The starting design was a nanobody modelled against the bacterial small ribosomal subunit protein bS16, which it met with its binding loops (CDRs) and part of its framework. All structures and binding effects described here were computed, and none was measured in a laboratory.

Target: MVKIRLKRMGAKKRPFYRVVVADSRSPRDGRFIEEIGTYDPLAEPAAIQINTERALHWLETGAQPSDTARSLLRKAGVMREFHERRAGRNSQ

Starting nanobody: QVQLVESGGGLVQPGGRLRLSCAASGFKGSVNAMQWYRQSPGTERELVAAIVPPLGILDYGDSVKGRFTISRDNAKTTVYLEMNSLKPEDTATYYCSAYYGRDEYWGRGTQVTVSS

Predicted starting complex, target first:
């Protein structure tokens, strides 16, 4: 199973996160398949950068976002676009 | 005057529980990330837990994951650390830290000792 999750950059540094795609069996600090974005919660406003095309690809292949990753994807408009694509397919 | 004050440390037997509190005062607005660190003599400080707004991201150190829970009182800028299934290796001074803007602030620490 493939998951989308946040990975914190260094325990001794200010909070800063990478949004990564990883196999659910991989350790939290282990290898990941792809980095699809970043999140800086201390920026003003908080800075969200998501590669929408890559995120949609992984969602369409069944990747499961964690709750926090889902919140970021929603704020970036990715979840709305993903659901619209599925709704369009079903209503053909 | 800005302050972070930890409380709730003490002596507890292996397998026991403790709840740490960290109260923030003197800040003119909301603090950002709030965190717990710990340090044993002869070691470097390590992150124990963090709660990071606005999404409420929860981070835990690998050695405490599943045993410790961080939470926050939204009304009073207080952060808590619930510590369950305590082990001798959890013995350390526990420090609260918080970001306000880009600046990081630290408390004086509270001692936790897990021993028979």
């Amino acid at each position: 199973m493939v998951k989308i999750r946040l990975k914190r950059m260094g325990a001794k540094k200010r909070p800063f996160y990478r949004v990564v795609v990883a196999d659910s069996r991989s350790p939290r600090d282990g290898r990941f398949i792809e980095e699809i974005g970043t999140y800086d919660p201390l920026a003003e406003p908080a800075a969200i950068q998501i590669n929408t095309e890559r995120a949609l690809h992984w969602l369409e292949t069944g990747a499961q976002p964690s709750d926090t990753a889902r919140s970021l994807l929603r704020k970036a408009g990715v979840m709305r676009e993903f659901h619209e694509r599925r709704a369009g397919r079903n209503s053909q | 005057q800005v302050q972070l004050v930890e409380s709730g440390g003490g002596l507890v037997q292996p397998g026991g529980r403790l709840r740490l509190s960290c109260a923030a005062s003197g800040f003119k607005g909301s603090v950002n990330a709030m965190q717990w660190y710990r340090q044993s003599p002869g070691t470097e400080r390590e992150l124990v837990a963090a709660i990071v707004p606005p999404l409420g991201i929860l981070d835990y150190g690998d050695s405490v994951k599943g045993r410790f829970t961080i939470s926050r009182d939204n009304a009073k800028t207080t952060v808590y650390l619930e510590m369950n299934s305590l082990k001798p290796e959890d013995t350390a001074t526990y420090y609260c830290s918080a970001y306000y803007g880009r600046d990081e602030y630290w408390g004086r620490g509270t001692q936790v000792t897990v021993s028979s």

Residues are numbered sequentially along each chain, without an antibody numbering scheme. In CDR2, Val52 lay against target Pro15 and Pro41, Leu55 against target Tyr39, Leu72 and Lys75, and Ile57 against target Leu6, Tyr17, Tyr39 and Thr68. Nearby, Asp59 formed a salt bridge with target Arg8 and a hydrogen bond with target Tyr17. Asn32 of CDR1 and Tyr99 of CDR3 both touched target Leu42.

From the framework, Gln35 and Leu47 met target Arg8, Tyr37 hydrogen-bonded to the backbone of target Ala11, and Glu44 and Asp62 paired with target Lys12 and Arg28, respectively. Each mutant was built from and compared with the parent, meaning the best nanobody up to that point.

## Mutant 1 (CDR3)

The mutation p.Tyr99Pro was predicted to be strongly deleterious. The tyrosine had rested against target Arg14, Pro15 and Leu42, and without it no reliable binding pose emerged. Proline probably could not replace that broad aromatic surface, and it also restricts the backbone.

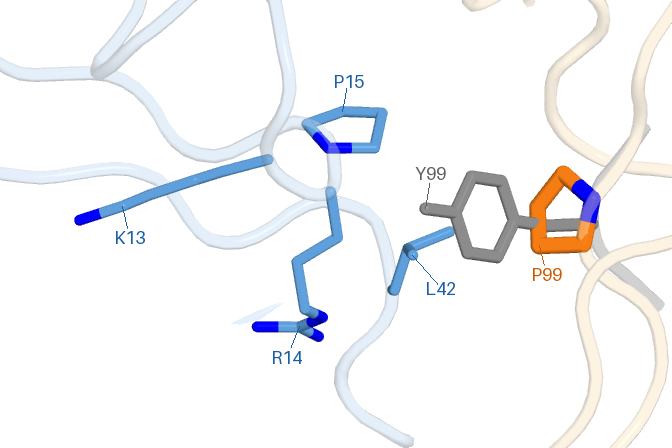
The p.Tyr99Pro mutant laid onto the parent's pose near target Arg14, Pro15 and Leu42, with the old side chain gray, the new one orange and target residues blue. These views use one predicted model apiece and draw its polar contacts as dashes; the text follows the consensus of the predictions, so the two can differ.

## Mutant 2 (CDR1 and CDR2)

Together, p.Ala33His and p.Asp59Gly made binding far less likely, by the model, which could not place the nanobody with confidence. Ala33 had only grazed target Pro15 and Leu42, where histidine may have been too bulky. Glycine removed the carboxylate that held target Arg8 and Tyr17. Either change could have been responsible.

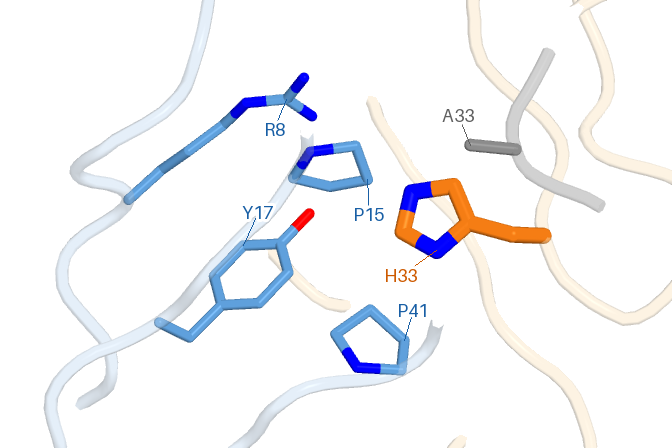
The p.Ala33His site with target Arg8, Pro15, Tyr17 and Pro41.

## Mutant 3 (CDR2 and CDR3)

Combining p.Leu55Ala with p.Arg102Tyr was expected to hurt badly, and the pose became uncertain. Alanine lacks the reach that let Leu55 cover target Tyr39, Leu72 and Lys75, whereas Arg102 had held no consistent contact. Lost hydrophobic packing was a plausible cause, although the two mutations were not separated here.

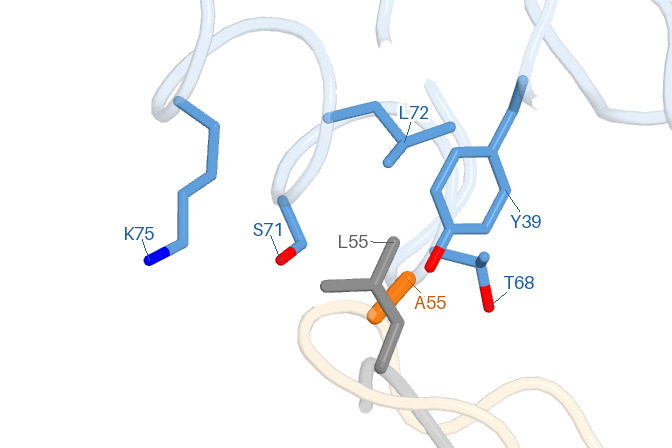
The p.Leu55Ala site with target Tyr39, Leu72 and Lys75.

## Mutant 4 (CDR2)

With p.Pro53Ile and p.Ile57Arg, the mutant came out far behind in the prediction and had no dependable pose. Pro53 had merely brushed target Tyr39 and Pro41, but Ile57 had nestled among target Leu6, Tyr17, Tyr39 and Thr68. Burying a charge in such a largely nonpolar patch is usually costly, though the change at position 53 may have contributed.

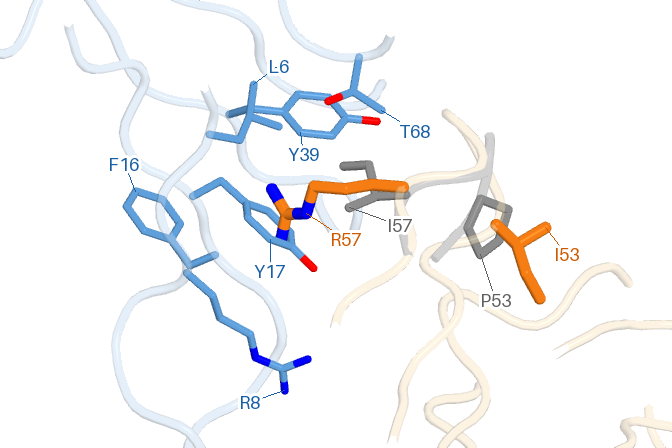
The p.Ile57Arg and p.Pro53Ile mutant laid onto the parent's pose near target Leu6, Tyr17, Tyr39 and Thr68.

## Mutant 5 (CDR2)

The mutation p.Val52Ile was predicted to be neutral. Isoleucine kept valine's contacts with target Pro15 and Pro41 and also reached target Tyr17, while the nanobody's Tyr37 lost its hydrogen bond to target Ala11. The site apparently accepted a slightly larger hydrophobic residue without net benefit, and valine stayed.

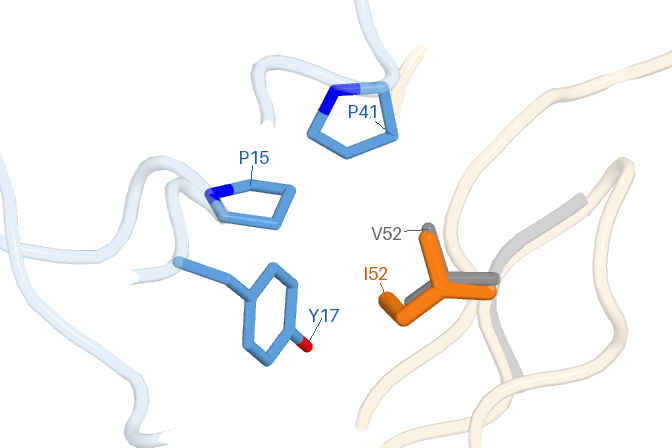
The p.Val52Ile site with target Pro15, Tyr17 and Pro41.

## Mutant 6 (CDR1)

With p.Ser30Lys, the modelled interaction got stronger, and this mutant became the parent. Neither serine nor lysine touched the target consistently. Elsewhere, Asn32 gained a hydrogen bond to the backbone of target Pro41, Leu47 reached target Ala11 and Val52 reached target Tyr17, while the bond from Tyr37 to target Ala11 disappeared. The benefit may have come indirectly, from a small shift in how the nanobody sat.

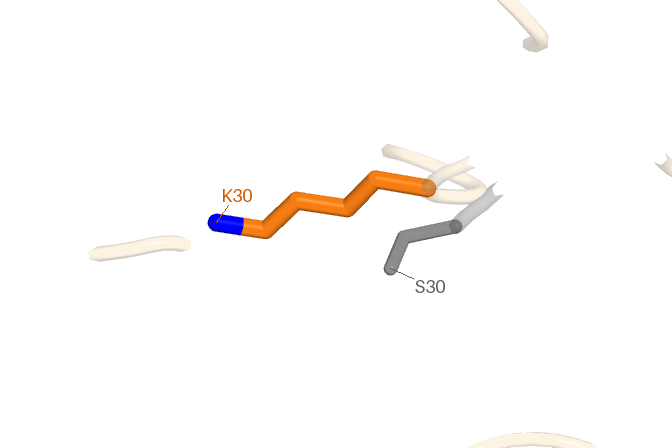
The p.Ser30Lys site, with no target residue close enough to be drawn.

## Mutant 7 (CDR2)

The pair p.Leu55Asn and p.Asp59Glu was predicted to be highly deleterious, leaving no trustworthy pose. Asparagine put a polar amide where leucine had met target Tyr39 and Leu72. Glutamate kept the charge but lengthened a side chain that had bridged target Arg8 and Arg28 and hydrogen-bonded to target Tyr17. Poorer packing, disturbed polar geometry or both could explain the result.

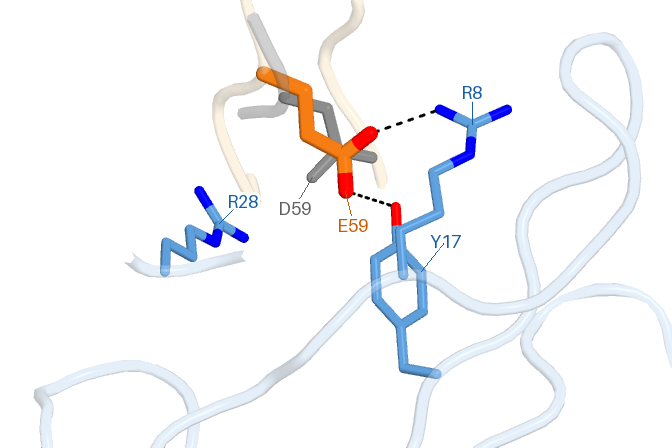
The p.Asp59Glu site with target Arg8, Tyr17 and Arg28.

## Mutant 8 (CDR2 and CDR3)

A mutant carrying p.Leu58Ile and p.Arg102Asp was much less likely to bind, by the model, and its placement was unresolved. The backbone of Leu58 had hydrogen-bonded to target Arg28, an arrangement that isoleucine's branching near the backbone might disturb. Aspartate removed the like-charge pairing of Arg102 with target Arg14, but target Asp40 also lay nearby and might repel it. Neither mutation could be singled out.

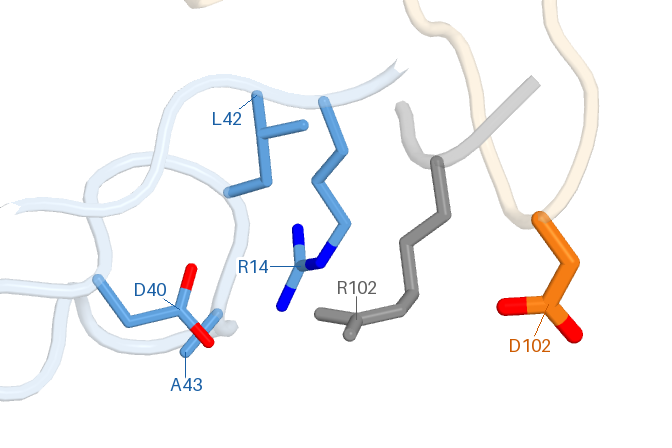
The p.Arg102Asp site with target Arg14, Asp40, Leu42 and Ala43.

## Mutant 9 (CDR2)

After p.Gly56Asp, the mutant came out level with the parent in the prediction and was not kept. Neither residue made lasting contact with the target, so the new charge presumably had no partner. The hydrogen bond from Asn32 to target Pro41 vanished without an evident cost.

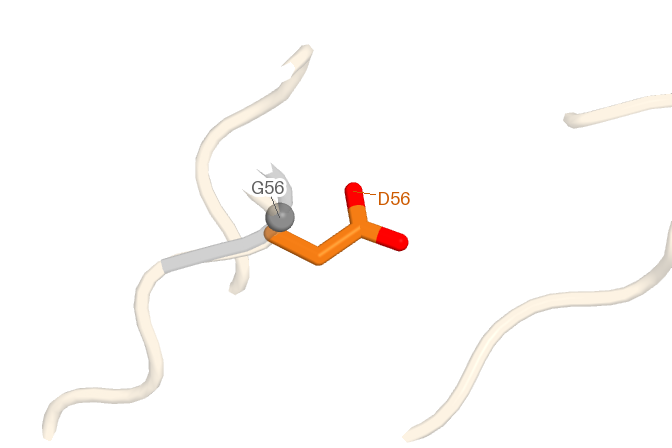
The p.Gly56Asp site, with no target residue near enough to appear.

## Mutant 10 (CDR2)

The modelled interaction got much weaker with p.Val52Thr, and no convincing pose remained. Threonine has nearly valine's shape, but would present a hydroxyl in place of a methyl to target Pro15, Tyr17 and Pro41. Since isoleucine had been tolerated, this site seemed more sensitive to polarity than to a small change in size.

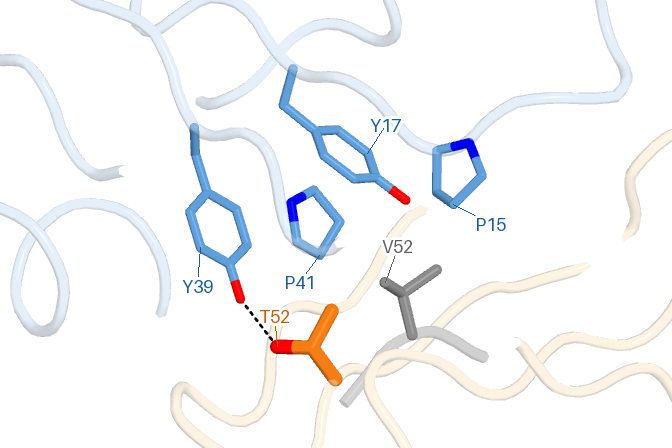
The p.Val52Thr site with target Pro15, Tyr17, Tyr39 and Pro41.

## Mutant 11 (CDR2)

The mutation p.Pro53Met was predicted to be beneficial and was carried forward alongside Lys30. Like proline, methionine only skimmed target Tyr39 and Pro41, and Asn32 lost its hydrogen bond to target Pro41. The contacts did not explain the gain, though releasing proline's backbone constraint might have let the loop settle better.

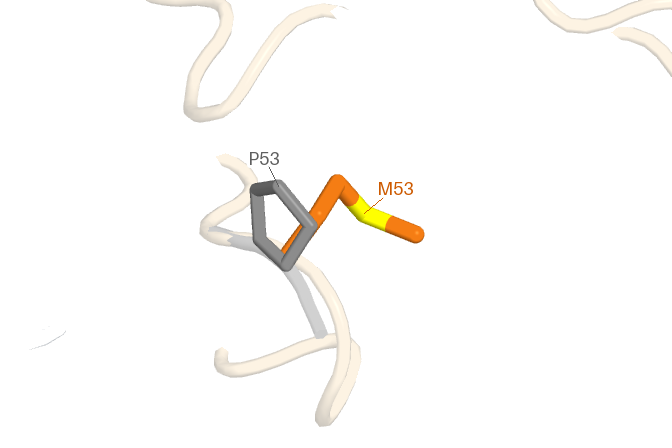
The p.Pro53Met site, shown without target residues because none is close enough.

## Mutant 12 (CDR1)

Introducing p.Ala33Thr was expected to hurt considerably. Alanine had lightly touched target Pro15, and threonine did the same while also brushing target Leu42. So small a contact change did not account for the loss. Together with the earlier histidine double mutant, it suggested little tolerance for a larger or more polar residue here.

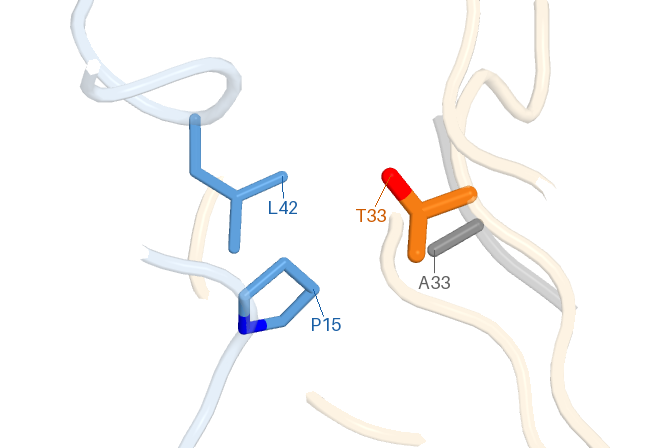
The p.Ala33Thr site with target Pro15 and Leu42.

## Mutant 13 (CDR3)

On its own, p.Arg102Tyr came out behind in the prediction and was set aside. Arginine had sat close to the similarly charged target Arg14, whereas tyrosine lay against target Leu42 and Ala43. Trading repulsion for packing looked favorable, so these contacts left the decline unexplained.

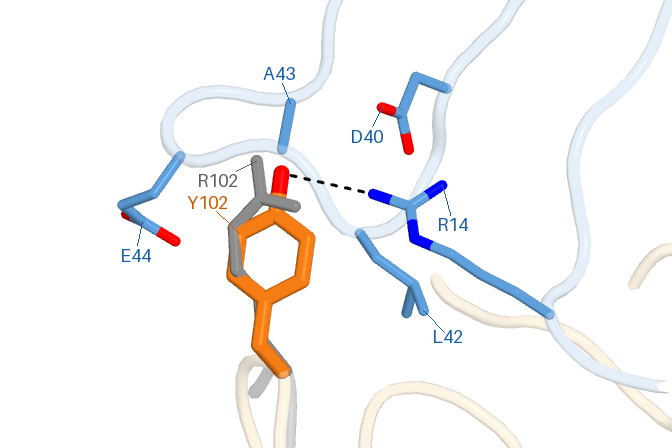
The p.Arg102Tyr site with target Arg14, Asp40, Leu42 and Ala43.

## Mutant 14 (CDR1 and CDR3)

Pairing p.Val31Ile with p.Arg102Tyr was expected to help, and both entered the parent. Position 31 had no persistent target contact before or after. Tyr102 again replaced the like-charge pairing and met target Leu42 and Ala43, but now also lay against target Arg14 and Asp40 and hydrogen-bonded to the latter. Asn32 regained its bond to the backbone of target Pro41.

Adding Ile31 thus reversed the predicted outcome of the previous mutant, perhaps by adjusting how the loops sat. Because it was never tried alone, its worth without Tyr102 remained unknown.

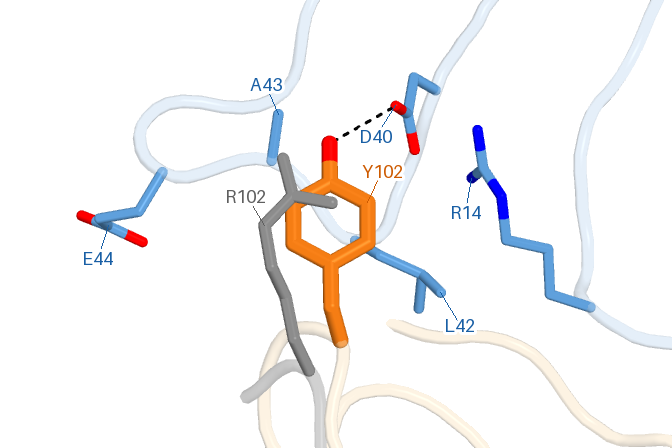
The p.Arg102Tyr site in the double mutant, with target Arg14, Asp40, Leu42 and Ala43.

## Mutant 15 (CDR3)

With p.Gly101Leu, the modelled interaction got far weaker. Glycine had just touched target Leu42, but leucine found no stable contact. Other contacts went too: Asn32 with target Pro41, Leu55 with target Thr68, and Tyr102 with target Arg14. Losses across the CDRs suggested that glycine's small size or flexibility mattered to the overall fit.

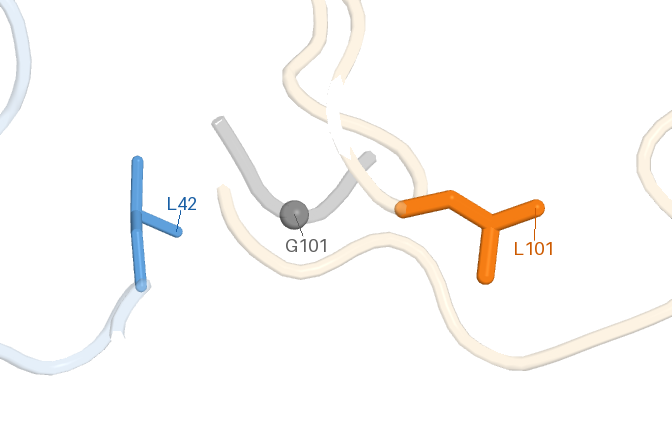
The p.Gly101Leu site with target Leu42.

## Mutant 16 (CDR3)

The mutation p.Tyr99Glu made binding much less likely, by the model, with no credible pose. Glutamate could in principle pair with target Arg14, but it gave up the ring that also covered target Pro15 and Leu42. As with proline, losing that broad packing surface was the likely problem.

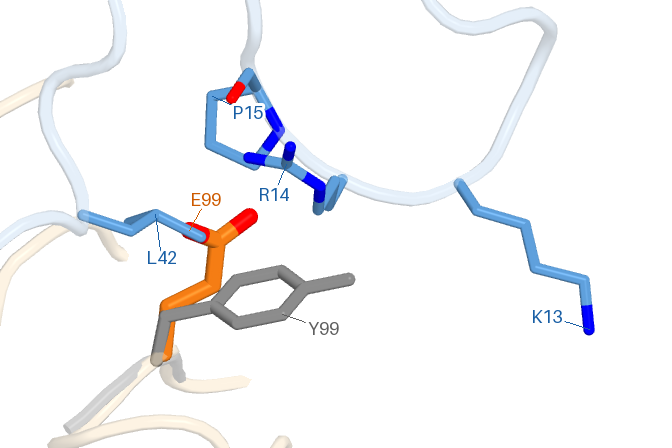
The p.Tyr99Glu mutant laid onto the parent's pose near target Arg14, Pro15 and Leu42.

## Mutant 17 (CDR2)

The predicted effect of p.Leu55Ile was neutral, so leucine was retained. Isoleucine preserved the contacts with target Tyr39, Thr68 and Leu72 and added target Ser71, while the nanobody's Asp62 came near the similarly charged target Asp29. Set beside the alanine and asparagine double mutants, this suggested that hydrophobic bulk mattered more than exact branching.

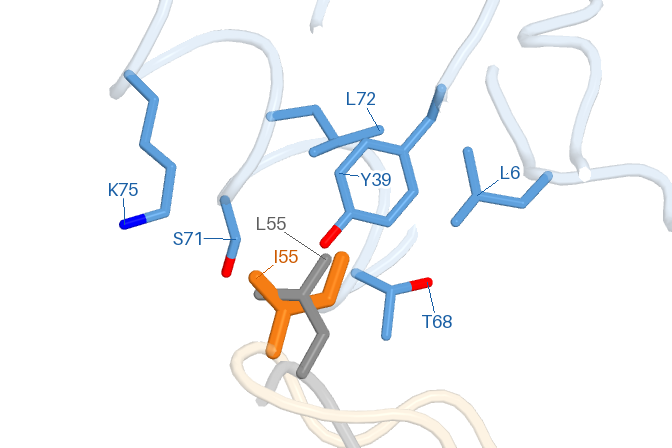
The p.Leu55Ile site with target Tyr39, Thr68, Ser71 and Leu72.

## Mutant 18 (CDR1)

The mutation p.Asn32Phe was predicted to be severely deleterious, and the nanobody could not be reliably positioned. Asparagine had hydrogen-bonded to the backbone of target Pro41 and rested against target Leu42. Phenylalanine's side chain cannot make that bond, but earlier mutants had lost it without harm, so crowding by the ring was perhaps the greater problem.

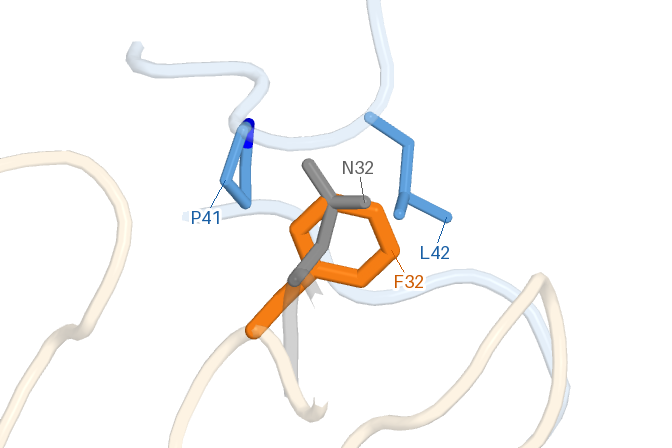
The p.Asn32Phe site with target Pro41 and Leu42.

## The resulting design

The best design was mutant 14, carrying p.Ser30Lys, p.Val31Ile, p.Pro53Met and p.Arg102Tyr. It came out far ahead of the starting nanobody in the prediction, although confidence in its modelled interface was only moderate.

Final nanobody: QVQLVESGGGLVQPGGRLRLSCAASGFKGKINAMQWYRQSPGTERELVAAIVMPLGILDYGDSVKGRFTISRDNAKTTVYLEMNSLKPEDTATYYCSAYYGYDEYWGRGTQVTVSS

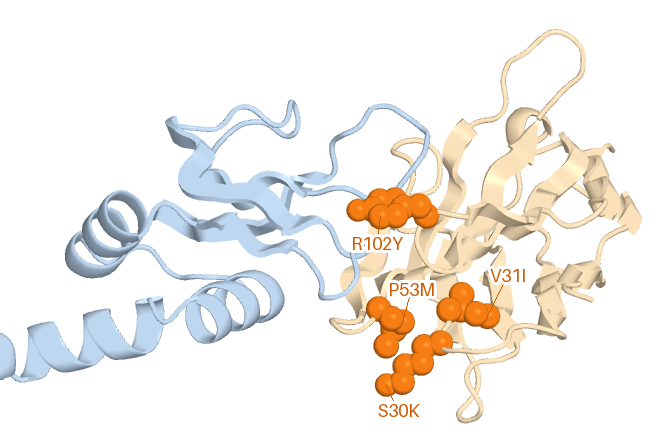
The whole final complex, with the target pale blue, the nanobody pale orange and the side chains that differ from the start as orange spheres.

## What the predictions favor against bS16

The predictions favored hydrophobic CDR2 side chains against the patch formed by target Leu6, Pro15, Tyr17, Tyr39, Pro41, Thr68 and Leu72: valine or isoleucine at 52, leucine or isoleucine at 55, and isoleucine at 57. Beside them, Asp59 paired with target Arg8 and Tyr17, supported by framework contacts from Gln35 and Leu47 to target Arg8 and from Glu44 to target Lys12. The case for Ile57 and Asp59 rested on contacts and double mutants only.

Around target Arg14 and Leu42, the model preferred tyrosine at 99, compact asparagine at 32, and small residues at 33 and 101. Tyr102, bonding to target Asp40, was favored only in the company of Ile31. Lys30 and Met53 were expected to help despite little or no direct contact.

The predictions argued against adding polarity or charge to the hydrophobic patch, removing the ring at 99, or enlarging residues 32, 33 and 101.